Fitting a nanobody to an Immunity protein 63 domain

How can one small binding surface satisfy oily side chains, an exposed tryptophan and charged groups at once? Burying nonpolar surface is usually favorable, but a buried polar group needs a partner to replace the water it loses. This mixed site belongs to an Immunity protein 63 domain-containing protein from Alphaproteobacteria, and the sequence shown may be just one domain of it.

Target: MMQNLLENDPVKEALEAFGLTLTPFRLSANSAQLGWSFDVNNATFVYRWEGETEVIIIEYRQNKNQTGMRNPFVEFVWFLDFLADSKFNLTTISGAVHPLEREEGLSEGLGQDRIIRYYKFLGAEAGGIEWVARKMKLNVATYRQRNQKRIPPTALPQSRKPLAKP

Starting nanobody: QVQLVESGGGLVQPGGSLRLSCVDSRSISNYLAMNWYRQAPGKERELVAALIYFGSTNYADSVKGRFTISRDNAKNTVYLQMRDLKPEDTAVYYCNLELPSRGGRSPWGQGTQVTVSS

Residues are numbered sequentially along each chain, not by an antibody scheme. Every structure here is a computer model, and every effect on binding is calculated from such models, not measured.

At the start, the nanobody's CDR2 loop lies across target L34, I56, A96 and W131 and hydrogen bonds to target R48 and E50. CDR1 and CDR3 meet the target near L27. Mutations are always in the nanobody, and each mutant is made from and compared with the running best, initially the starting design.

What do Y31→E and L51→I do together? Y31 in CDR1 grazes target W131 and V132, and L51 in CDR2 rests on target W131.

Prediction: The mutant ranks worse, and no reliable bound pose emerges. A charge beside nonpolar residues may be costly, or the branching of isoleucine may fit poorly, but the two effects cannot be separated.

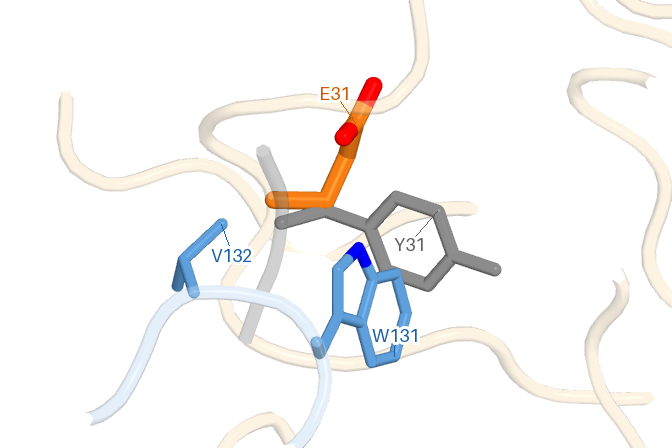
Y31→E near target W131 and V132, with the old side chain gray, the new one orange and target residues blue. Here and below, any dashes link polar atoms that lie close in one sampled model; a bond that most other predictions lack is treated as absent in the text.

How does L32→F with A50→Y fare? L32 in CDR1 sits against target L27, L100 and V132, while A50 in CDR2 only brushes target A32.

Prediction: Computed binding goes down sharply, with no dependable placement of the nanobody. Both mutations add a bulky ring, so crowding is plausible at either position.

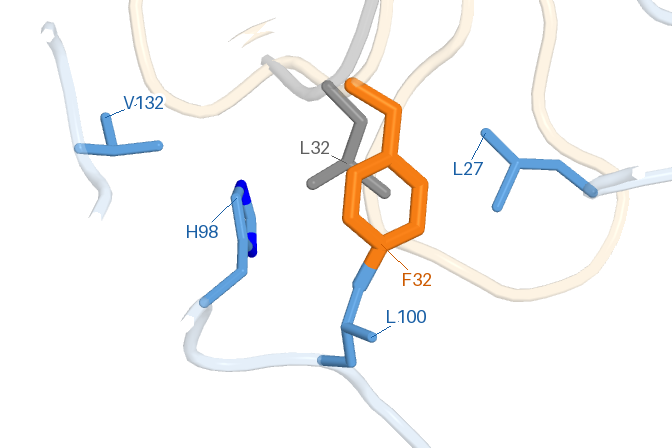
L32→F with target L27, H98, L100 and V132.

What follows from I52→W and Y59→F, both in CDR2? I52 touches target L34, and Y59 touches target M2.

Prediction: The pair is expected to enhance affinity and becomes the running best. W52 keeps target L34 and also reaches target L27 and A32, while F59 has no lasting contact. Nanobody F54 picks up target R48 and I58 but leaves E130, and the hydrogen bonds from nanobody Y37 and Y53 disappear. The broad indole covering more nonpolar surface is the likeliest explanation, although neither mutation is tested alone.

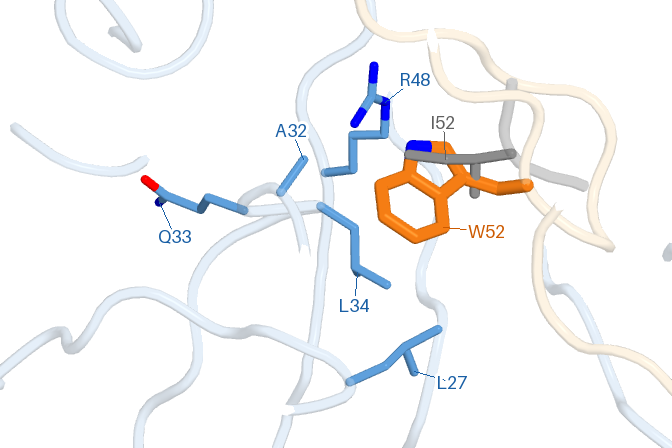
I52→W with target L27, A32, Q33, L34 and R48.

How about Y31→F with L32→P? In the running best, Y31 leans on target W131, and L32 on target L27 and H98.

Prediction: This is a predicted loss. F31 only skims target H98 and W131, and P32 retains target L27 alone. A hydrogen bond from nanobody E98 to target S28 appears, but apparently does not make up for the thinner CDR1 packing.

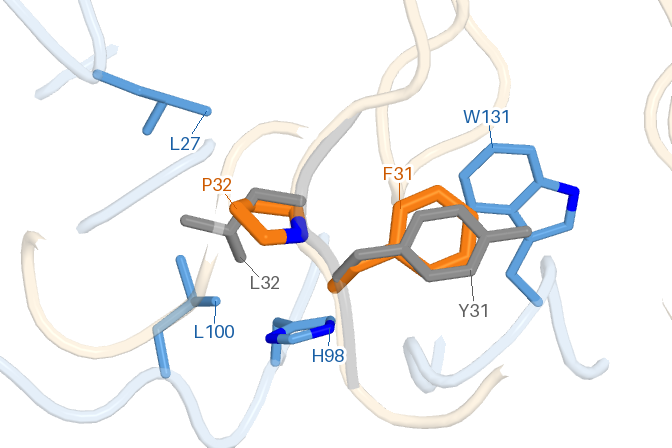
L32→P and Y31→F with target L27, H98, L100 and W131.

What does N58→D do? This CDR2 asparagine hydrogen bonds to target R48 and to the backbone of target Q33.

Prediction: The mutation is expected to reduce affinity greatly, and the model cannot settle on a pose. Aspartate might seem a natural partner for arginine, but it lacks asparagine's donor NH2. Losing that donor and placing a charge near the target backbone may outweigh any attraction.

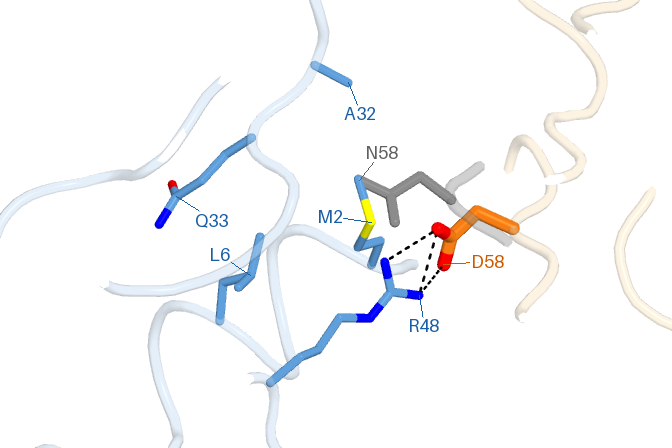
N58→D with target M2, L6, A32, Q33 and R48.

What happens with L32→H and T57→R? L32 contacts target L27 and H98, and the backbone of T57 in CDR2 hydrogen bonds to target R48.

Prediction: The mutant ranks far worse and has no trustworthy pose. Histidine brings polarity to a leucine contact, and arginine brings positive charge near target R48. Either could be responsible.

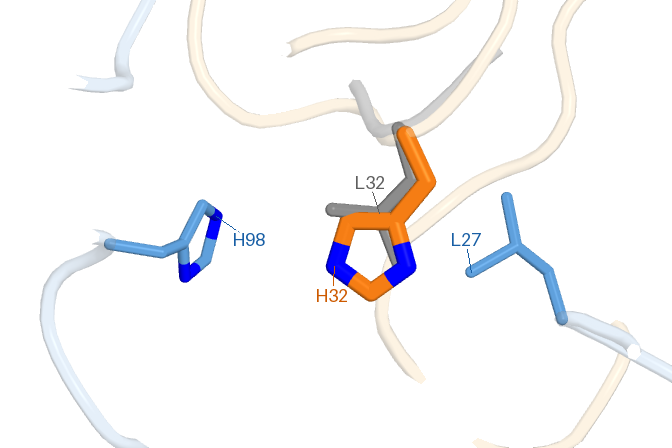
L32→H with target L27 and H98.

What is the effect of A33→L? This CDR1 alanine makes only glancing contact with target W131.

Prediction: Computed binding goes down, even though L33 now reaches target L27. The contacts do not explain the loss, which shows that an added nonpolar contact is not automatically a benefit.

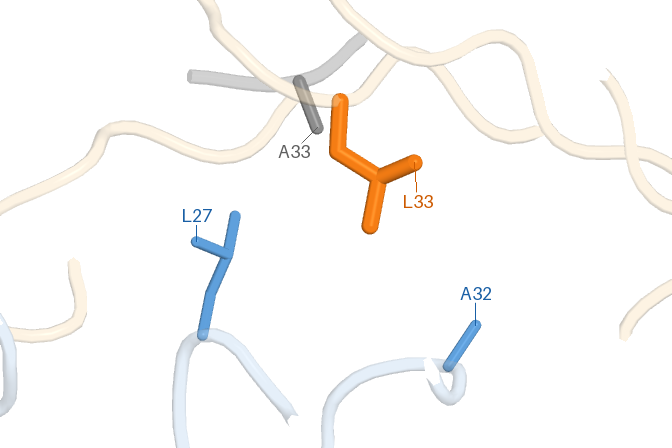
A33→L with target L27 and A32.

What does one hydroxyl change, in F54→Y? F54 in CDR2 lies among target L34, R48, I58 and A96, and its backbone hydrogen bonds to target K135.

Prediction: A large predicted loss follows, with no convincing pose. The ring may already fill the available space, leaving the hydroxyl to clash or be buried without a partner.

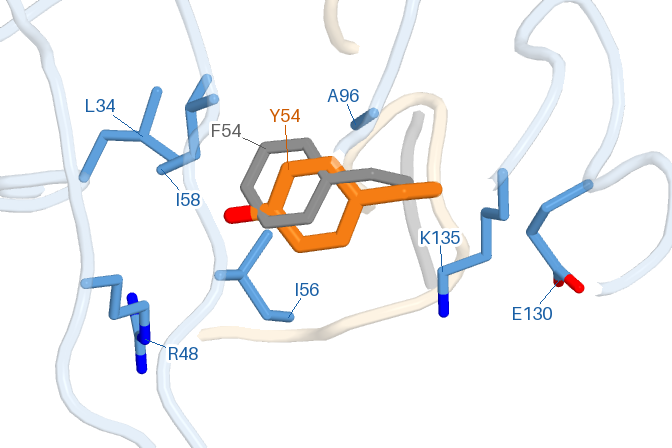
F54→Y with target L34, R48, I56, I58, A96, E130 and K135.

How do L51→Y and Y53→R compare with the running best? L51 is just within reach of target W131, while Y53 in CDR2 spreads over target H98, W131, V132 and A133.

Prediction: The pair is predicted to diminish binding severely, and the placement becomes uncertain. Arginine may be a poor substitute for a ring on this largely nonpolar patch, and tyrosine may be too big for position 51.

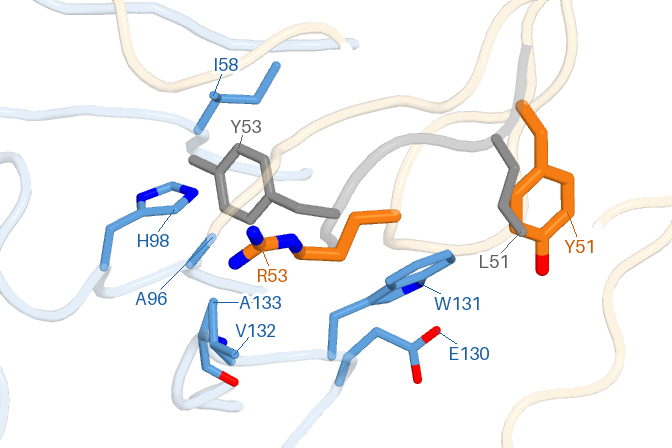
Y53→R and L51→Y with target I58, A96, H98, E130, W131, V132 and A133.

Where does S56→Y lead? S56 in CDR2 sits against target R48 and hydrogen bonds to target E50.

Prediction: The mutant ranks worse. Y56 touches target R48, E50 and I56 and hydrogen bonds to target E54 in place of E50. Other contacts shift: nanobody W52 trades target L27 and A32 for I58, and nanobody Y53 loses target V132. Despite gains by nanobody L32 and Y37, the larger ring seems to push the loop into a less favorable position.

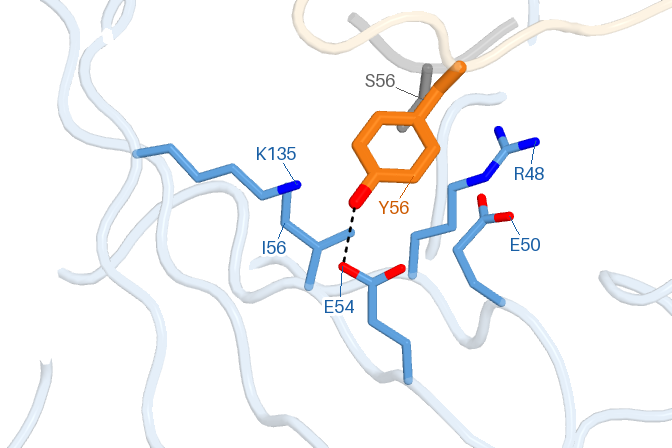
S56→Y with target R48, E50, E54, I56 and K135.

What comes of Y31→P? The tyrosine rests on target W131.

Prediction: Computed binding goes up, and this mutant is the new running best. P31 only lightly touches target H98, W131 and V132, but target H98 gains a hydrogen bond from the nanobody's N30 backbone and a contact with its P100. Proline restricts the backbone, so it may hold CDR1 in a useful shape, which the glutamate and phenylalanine tried earlier would not enforce.

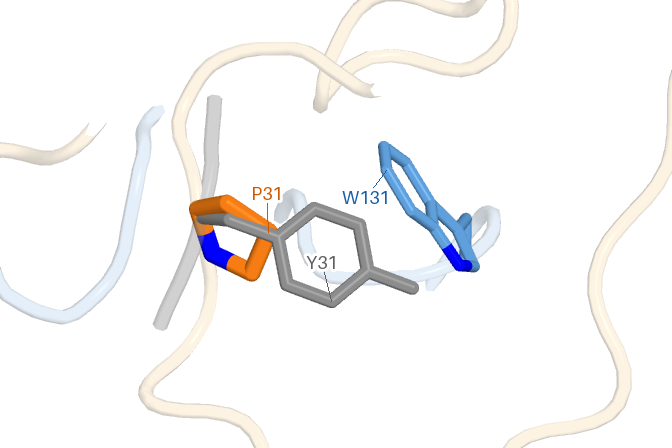
Y31→P beside target W131.

What about N30→A with Y53→F? N30 in CDR1 touches target L100 and hydrogen bonds through its backbone to target H98. Y53 covers target H98, V132 and A133.

Prediction: These trims are expected to reduce affinity greatly, leaving no credible pose. Asparagine may support the loop's shape, or the tyrosine hydroxyl may matter, though it shows no hydrogen bond to the target in the running best. The contacts leave the cause open.

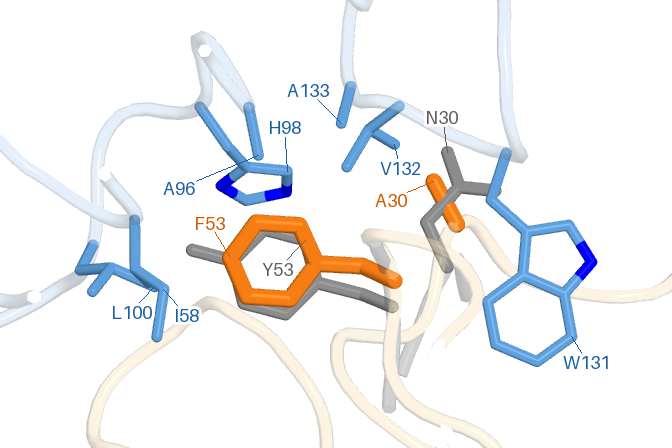
Y53→F and N30→A with target I58, A96, H98, L100, W131, V132 and A133.

What results from W52→I with F54→H? W52 spans target L27, A32 and L34, and F54 meets target L34, R48, I56, I58 and A96.

Prediction: Computed binding falls steeply, and no pose is well supported. Returning to isoleucine probably gives up the indole's reach, while histidine puts a polar ring in mostly oily surroundings. Their shares of the loss are unknown.

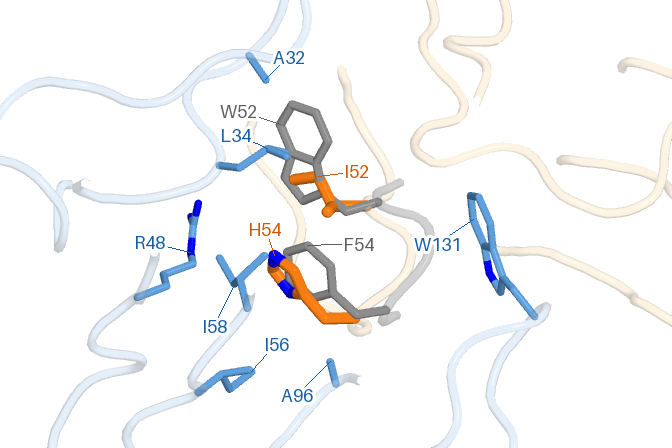
F54→H and W52→I with target A32, L34, R48, I56, I58, A96 and W131.

And F54→T with P100→R? F54 still occupies the hollow formed by target L34, R48, I56, I58 and A96, and P100 in CDR3 touches target H98.

Prediction: This is a predicted gain, and both mutations join the running best. T54 keeps target I56, I58 and A96, and its backbone hydrogen bonds to target K135. Nanobody W52 adds target Q33, while R100 has no persistent contact and the nanobody's N30 loses its bond to target H98. Unlike tyrosine or histidine, compact threonine may offer a methyl group for packing while leaving its polar group room. The gain could also come from the change in CDR3.

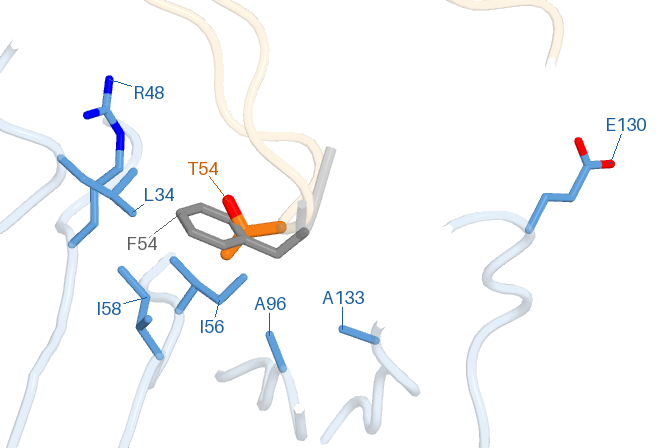
F54→T with target L34, R48, I56, I58, A96, E130 and A133.

What does L99→S do? This CDR3 leucine has no consistent contact with the target.

Prediction: The mutant ranks far worse. S99 also stays clear of the target, nanobody R100 forms a salt bridge with target E59, and nanobody Y53 loses target V132. These shifts hardly explain so large a loss, but leucine may support the loop from within the nanobody.

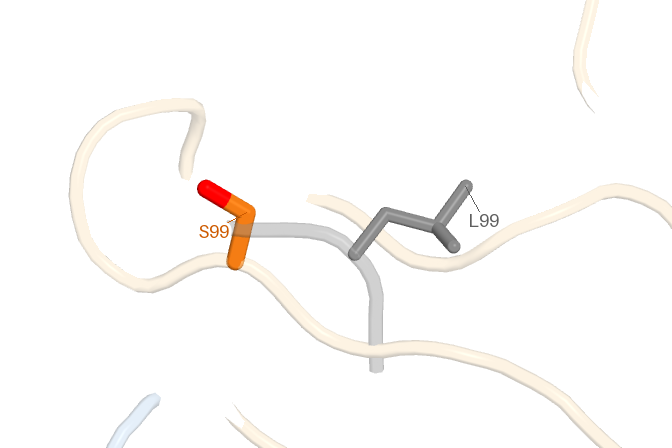
L99→S, with no target residue near enough to be drawn.

The best design overall carries Y31→P, I52→W, F54→T, Y59→F and P100→R. It ranks far better than the start in predicted binding, and its modelled interface is moderately confident.

Final nanobody: QVQLVESGGGLVQPGGSLRLSCVDSRSISNPLAMNWYRQAPGKERELVAALWYTGSTNFADSVKGRFTISRDNAKNTVYLQMRDLKPEDTAVYYCNLELRSRGGRSPWGQGTQVTVSS

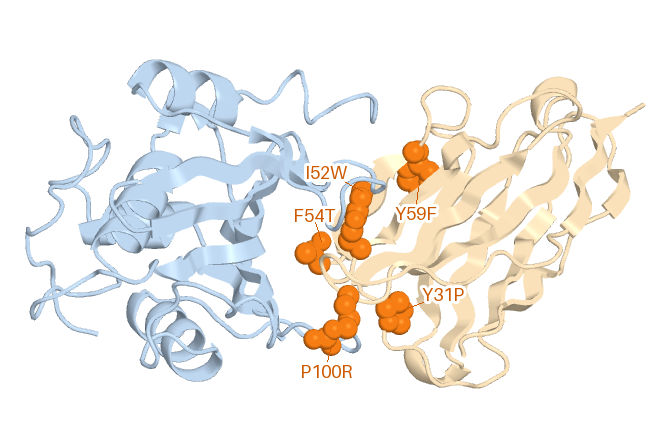
The final complex, with the target pale blue, the nanobody pale orange and side chains that differ from the start as orange spheres.

The predictions favor an interface carried mainly by the nanobody's CDR2. They favor a broad aromatic at 52 over target L27, A32 and L34, tyrosine at 53 over target H98 and W131 to A133, and a compact residue such as threonine at 54 against target I56, I58 and A96. The evidence for these comes from paired mutations, so it is less direct. At the polar edge, they favor small S56 facing target E50 and neutral N58 linking target Q33 and R48, with the T57 backbone also bonding to that arginine. In CDR1, they favor proline at 31 beside target W131 and retaining leucine at 32 against target L27.

The models argue against extra bulk at nanobody positions 33 and 56, a polar ring at 54, aspartate at 58, and serine in place of L99, even though that leucine makes no steady contact with the target.